A minibinder for Actin-binding Rho-activating protein

The target is Actin-binding Rho-activating protein from Rhabditida, or possibly one domain of it.

Target sequence: MEQNDAIQSKDDVYSKDFAPKKINKDSSEYGRPKPGTLTEQRAKKAAAHVHREMLTLCEVVEDYGKRDKEDGPIRITFGRLFTIYVNISDKVVGTLLRARKHKMIDFEGEMLFQKRDDHVIITLLLEGSELKAAIRAHAAANPKD

Starting minibinder sequence: MTYKEKVIAVLKRFVDASEAGEEISLEFIKRIHTEVADVLEEAGELDQANVFRDAAENSPLKIQYMQARNYYDYLKLQ

Predicted complex (target, then binder):
Amino acid sequence: MEQNDAIQSKDDVYSKDFAPKKINKDSSEYGRPKPGTLTEQRAKKAAAHVHREMLTLCEVVEDYGKRDKEDGPIRITFGRLFTIYVNISDKVVGTLLRARKHKMIDFEGEMLFQKRDDHVIITLLLEGSELKAAIRAHAAANPKD
Amino acid sequence: MTYKEKVIAVLKRFVDASEAGEEISLEFIKRIHTEVADVLEEAGELDQANVFRDAAENSPLKIQYMQARNYYDYLKLQ
Repeated sequence: MEQNDAIQSKDDVYSKDFAPKKINKDSSEYGRPKPGTLTEQRAKKAAAHVHREMLTLCEVVEDYGKRDKEDGPIRITFGRLFTIYVNISDKVVGTLLRARKHKMIDFEGEMLFQKRDDHVIITLLLEGSELKAAIRAHAAANPKD
Repeated sequence: MTYKEKVIAVLKRFVDASEAGEEISLEFIKRIHTEVADVLEEAGELDQANVFRDAAENSPLKIQYMQARNYYDYLKLQ
């Protein structure tokens, strides 16, 4: 399990048990396709795709957002970001949730619904030279043909 | 079955059709939204239920499509 040492004691919010708990700590490495085979390649490609989606999200927020204060972070409302994403991807909220988990952006709330949450502020955490470096690193690790 | 599992089952009908390349009609996505709202309302999740009812009544196909997809992805990430 990851080390969320800084994030302690999430209260027992009344999250209703919604799905069978995934056996995330019991990787099914036994008996199935051997390590380094098709299963591993699929997982690597899926992870690379998700990571590229998050980097693209950061680029979009950097391009279309603005700083409210000269020294402050780049910010954009969810409503505006959603509108931009109508022509980019159907999965903007899923990408936002993953990017927040990876500390690339931040916003309040467990979920974002268009209209209800249009006012919610999306704050960019990975920007500028660090973002460019992350994009170059991703491209180097995942060369396309 | 928890209400989240019920919602996932409803949304899965849409996700499966979408991923199979089927055309998603406005009538179909409105039905999905209405069924999700019904489950949420029965569970006492009234604010979320209202989101889905409002979208079913007032939002175009593309917006409803994105909302259903995003909510499914959110529930699966839990």

Every structure and every verdict on binding here comes from prediction, and none has been measured.

The first round puts leucine in place of the binder's Met66, which lies in helix 4 against the target's Phe82, Val86 and Asp90. The modelled interaction gets weaker, and the starting design remains the current lead. The variant cannot be placed reliably on the target, so its contacts are unknown. Flexible, unbranched methionine may follow this surface better than the shorter, forked leucine.

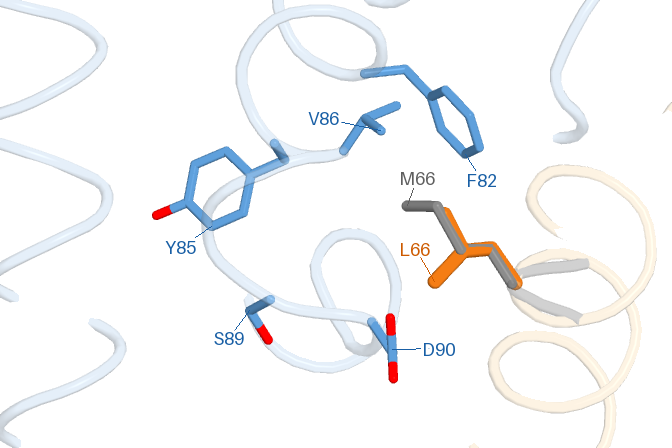
Leucine (orange) in place of Met66 (gray), overlaid on the earlier pose, with the target's Phe82, Tyr85, Val86, Ser89 and Asp90 in blue. These views use one predicted model apiece and draw its polar contacts as dashes; the text counts only contacts that most of the models share.

The second round tries glutamate in place of Asp47, a residue in binder helix 3 that forms a salt bridge with the target's Arg116. The calculation favors the mutation, and this variant becomes the current lead. Glu47 keeps the salt bridge, and elsewhere the binder's Arg69 comes to rest against the target's Lys91. With the same charge and an extra methylene group, glutamate plausibly reaches the arginine more comfortably.

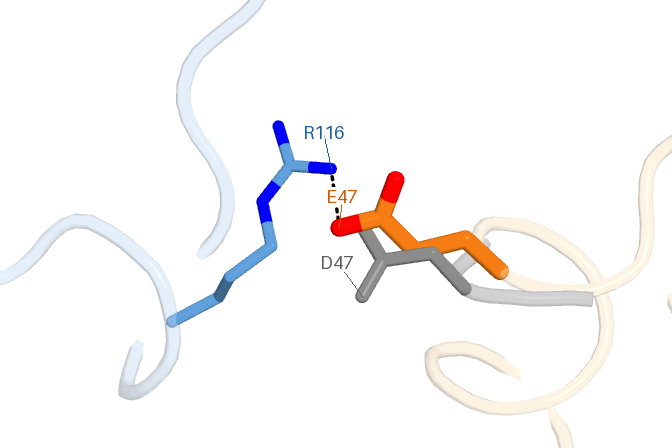
Glutamate in place of Asp47, with the target's Arg116.

In the third round, methionine goes in place of Tyr71, which leans from binder helix 4 onto Phe113 in a target loop. The modelled interaction gets much weaker, so tyrosine stays. No dependable model of the complex emerges. Methionine is hydrophobic, but it probably cannot supply the broad, rigid surface that an aromatic ring offers to phenylalanine.

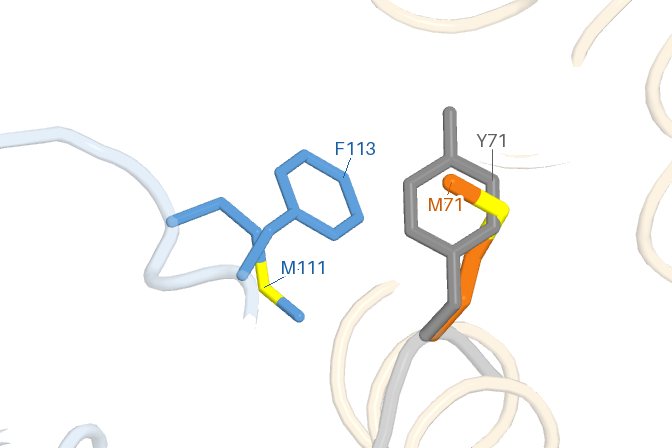
Methionine in place of Tyr71, overlaid on the earlier pose, with the target's Met111 and Phe113.

The fourth round puts histidine in place of Tyr74 in binder helix 4. This tyrosine touches the target's Leu97, Glu110 and Met111, and it makes a hydrogen bond to that glutamate. The mutation is strongly disfavored by the calculation and is dropped. The variant's position on the target is uncertain, but histidine is smaller, and it may be unable both to cover the hydrophobic residues and to reach the carboxylate.

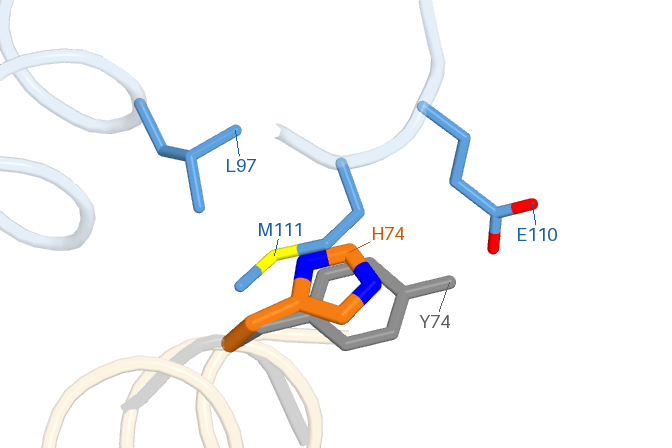
Histidine in place of Tyr74, with the target's Leu97, Glu110 and Met111.

The fifth round tests isoleucine in place of Val51, a residue of binder helix 3 that touches the target's Phe113 in the current lead. The modelled interaction gets much stronger, and Ile51 is carried forward with Glu47. The new side chain meets the same phenylalanine. Isoleucine keeps the branched shape of valine and adds a carbon, so the likely gain is a closer fit around the ring.

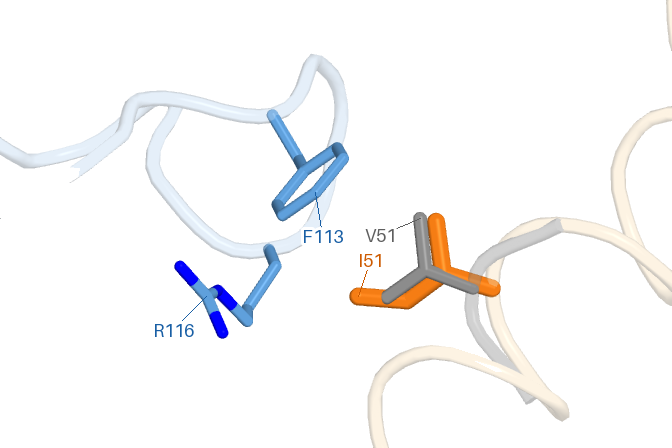
Isoleucine in place of Val51, with the target's Phe113 and Arg116.

The sixth round puts valine in place of the binder's Tyr71, another neighbor of the target's Phe113. The calculation disfavors this by a wide margin, and the current lead is unchanged. The variant has no trustworthy placement on the target. As with methionine, the result suggests that a smaller aliphatic side chain cannot stand in for the tyrosine ring.

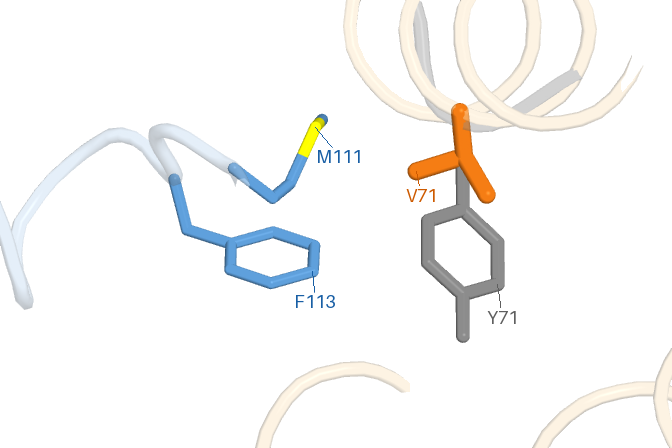
Valine in place of Tyr71, overlaid on the earlier pose, with the target's Met111 and Phe113.

In the seventh round, valine goes in place of Gln48, which reaches the target's Phe113 from binder helix 3. The modelled interaction gets stronger, and the current lead now carries Glu47, Val48 and Ile51. Valine retains the contact with the phenylalanine. A compact hydrocarbon group probably suits the nonpolar ring better than a flexible side chain ending in a polar amide.

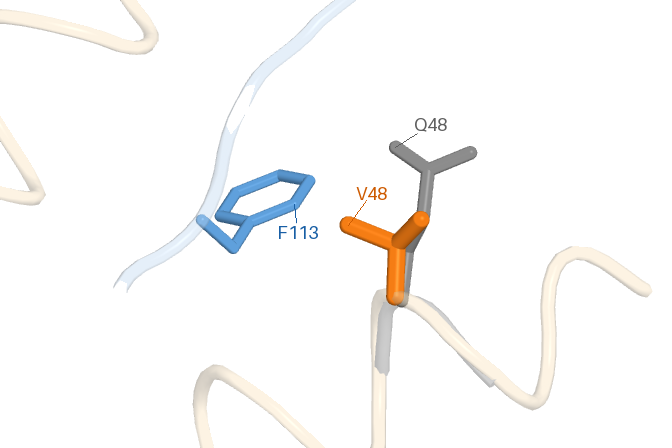
Valine in place of Gln48, with the earlier binder overlaid on the new pose and the target's Phe113 shown.

The eighth round tries arginine in place of Lys76, a residue in binder helix 4 with no consistent partner on the target. The modelled interaction is about the same, and lysine is retained. The binder settles somewhat differently, but arginine also finds no lasting contact. Exchanging one positive side chain for another outside the contact surface appears to matter little.

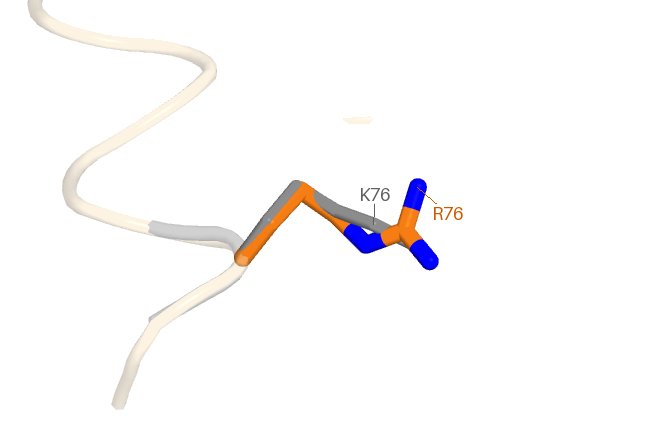
Arginine in place of Lys76, with the earlier binder overlaid on the new pose and no target residue near enough to draw.

The ninth round removes the charge of that same unengaged binder residue, with glutamine in place of Lys76. The calculation shows no real preference, so the current lead stands. The binder again moves on the target, and glutamine makes no regular contact. The positive charge here seems dispensable.

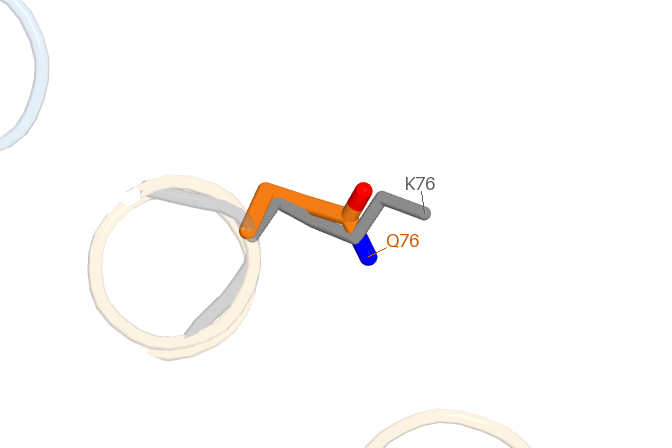
Glutamine in place of Lys76, with the earlier binder overlaid on the new pose and no target residue within drawing range.

The tenth round puts histidine in place of Leu75, which also lies in binder helix 4 without a persistent target contact. The modelled interaction is essentially unchanged, and the mutation is not kept. Histidine does not engage the target either, which probably explains why the rise in polarity goes unnoticed.

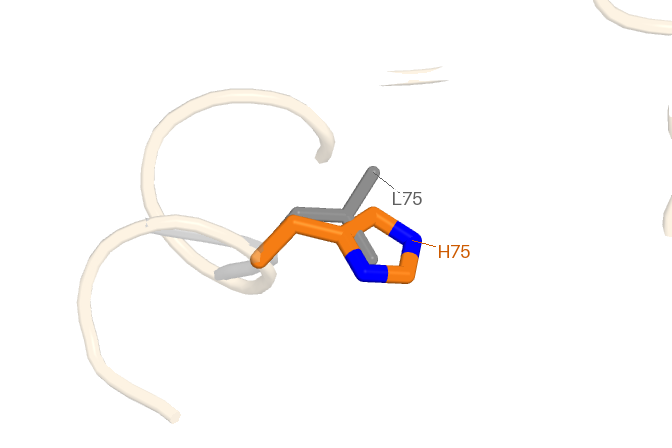
Histidine in place of Leu75, with no target residue close enough to show.

In the eleventh round, leucine goes in place of the binder's Lys76, which still lacks a target partner. The calculation rates the two designs about equally, and lysine stays. Leucine forms no stable contact, so its hydrophobic surface apparently has nothing to pack against.

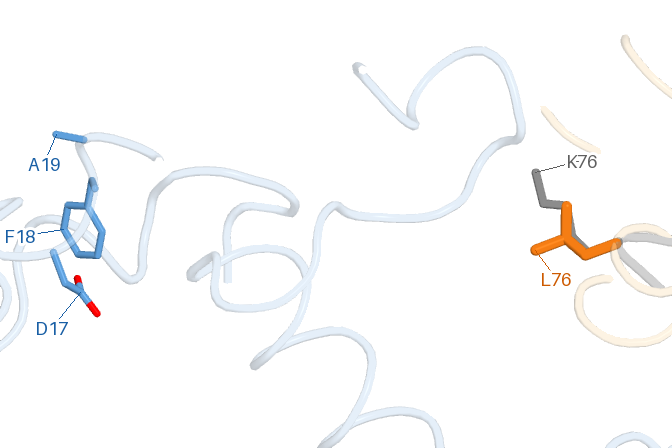
Leucine in place of Lys76, with the target's Asp17, Phe18 and Ala19.

The twelfth round tests tyrosine in place of Glu47, the residue in binder helix 3 that pairs with the target's Arg116. The modelled interaction gets weaker, and glutamate is retained. Tyrosine lies against the arginine, but the salt bridge is gone. The binder also shifts, so that its Asp73 meets the target's Gly94 while its Gln67 leaves the target's Phe113. Loss of the charge pair is the likely cause, although the rearrangement may contribute.

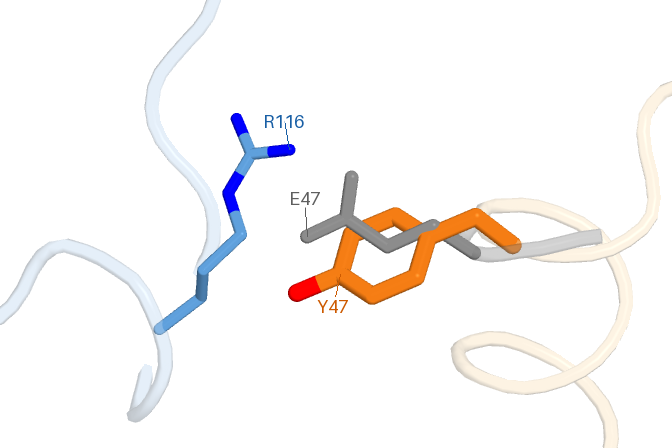
Tyrosine in place of Glu47, with the target's Arg116.

The thirteenth round puts valine in place of Ser18 in binder helix 1, where the serine has no sustained contact with the target. The mutation is neutral in the calculation and is left behind. Valine likewise stays out of the interface, which would account for the lack of effect.

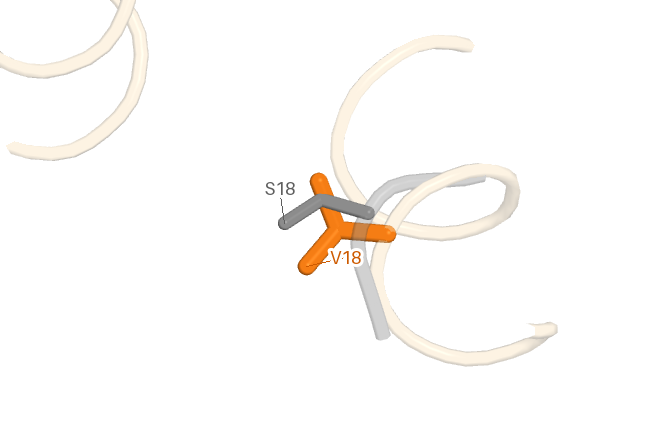
Valine in place of the binder's Ser18, with no target residue near enough to draw.

The fourteenth round tries methionine in place of the binder's unpartnered Lys76. The modelled interaction holds about level, and the current lead stays as it is. Methionine gains no firm contact, although the binder's Asp73 now touches the target's Gly94. Charged, polar and hydrophobic residues thus fare alike at this position, presumably because none consistently engages the target.

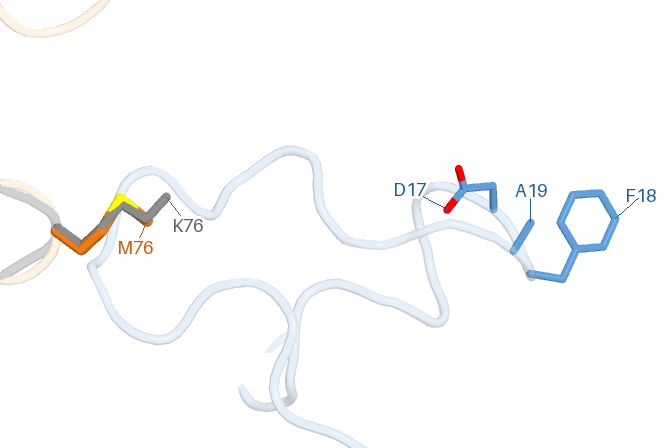
Methionine in place of Lys76, with the target's Asp17, Phe18 and Ala19.

The fifteenth round again puts valine in place of Tyr71, now in a binder that carries Val48. The tyrosine still rests on the target's Phe113. The modelled interaction gets much weaker, and the mutation is discarded. This time the contacts can be read, and valine touches the target's Met111 and Phe113 from a shifted pose. The binder's Met66 gains contact with the target's Tyr85, and the binder's Asn70 gains a hydrogen bond to the target backbone at Val92, but the binder's Tyr74 loses its hydrogen bond to the target's Glu110. The bulky ring at binder position 71 may therefore help to seat the whole helix, and new contacts need not mean a better fit.

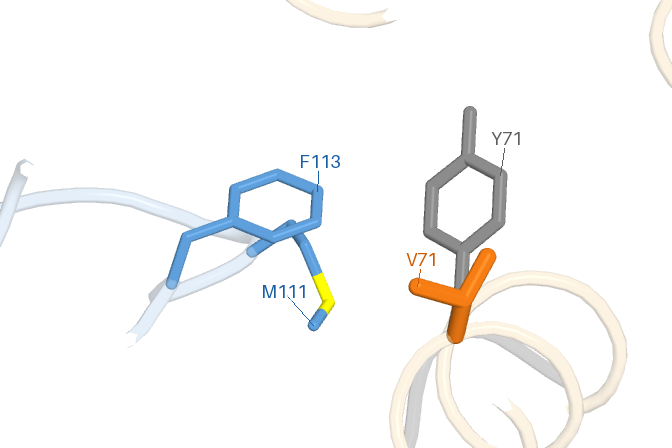
Valine in place of Tyr71, with the target's Met111 and Phe113.

The sixteenth round puts methionine in place of Lys62 in binder helix 4. The lysine touches the target's Val86 and forms a salt bridge with the target's Asp90. The calculation finds little difference, and the mutation is not adopted. The binder repositions, and methionine meets the target's Phe18 and Pro20 instead. This hydrophobic contact may offset the lost salt bridge, though the contacts alone cannot settle that.

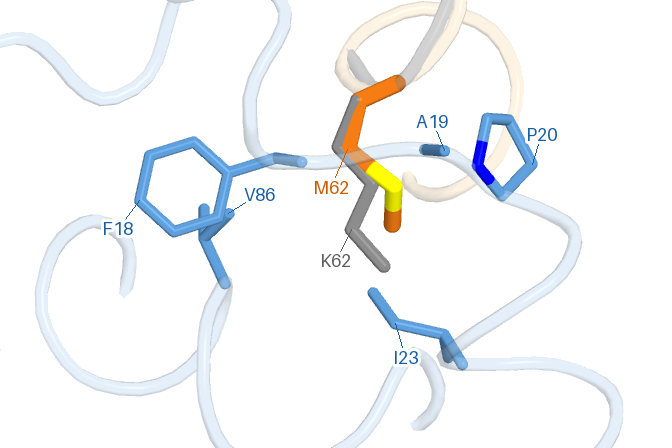
Methionine in place of Lys62, with the earlier binder overlaid on the new pose and the target's Phe18, Ala19, Pro20, Ile23 and Val86 shown.

The best design of the series is the lead from the seventh round, with glutamate in place of Asp47, valine in place of Gln48 and isoleucine in place of Val51. Its modelled interaction is much stronger than that of the starting design, and its interface is predicted with confidence.

Final minibinder sequence: MTYKEKVIAVLKRFVDASEAGEEISLEFIKRIHTEVADVLEEAGELEVANIFRDAAENSPLKIQYMQARNYYDYLKLQ

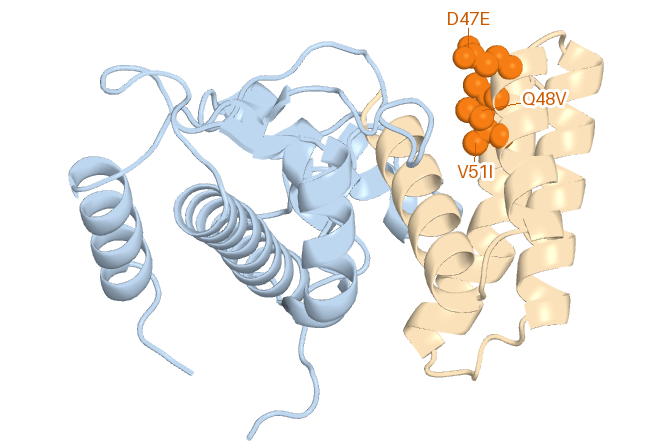
The whole final complex, with the target in pale blue, the binder in pale orange, and the binder's Glu47, Val48 and Ile51 as orange spheres.

The predictions favor a binder that surrounds the target's Phe113 with closely fitting, mostly nonpolar side chains. Val48, Ile51 and Phe52 do this from binder helix 3, and Gln67 and Tyr71 from helix 4. Beside that cluster, acidic binder residues meet the positive charges of the same target loop: Glu47 pairs with the target's Arg116, and Asp54 with the target's Lys115. At binder position 47, the calculation prefers glutamate to both aspartate and tyrosine.

Along helix 4, the predictions favor methionine at binder position 66, against the target's Phe82, Val86 and Asp90, and tyrosine at position 74, where it combines packing with a hydrogen bond to the target's Glu110. The binder's Asn70 hydrogen bonds to the target backbone at Val93, and the binder's Ile63, Tyr65, Arg69 and Leu77 extend the contact surface, although these positions are not varied here.

The changes to avoid, according to the calculation, are smaller side chains in place of the binder's Tyr71 or Tyr74, leucine in place of its Met66, and loss of the acid at its position 47. Binder position 62 accepts either lysine or methionine, and the mutations tried at positions 18, 75 and 76 make little difference. The predicted gains all come from adjusting the length or polarity of helix 3 side chains that already touch the target's Phe113 or Arg116.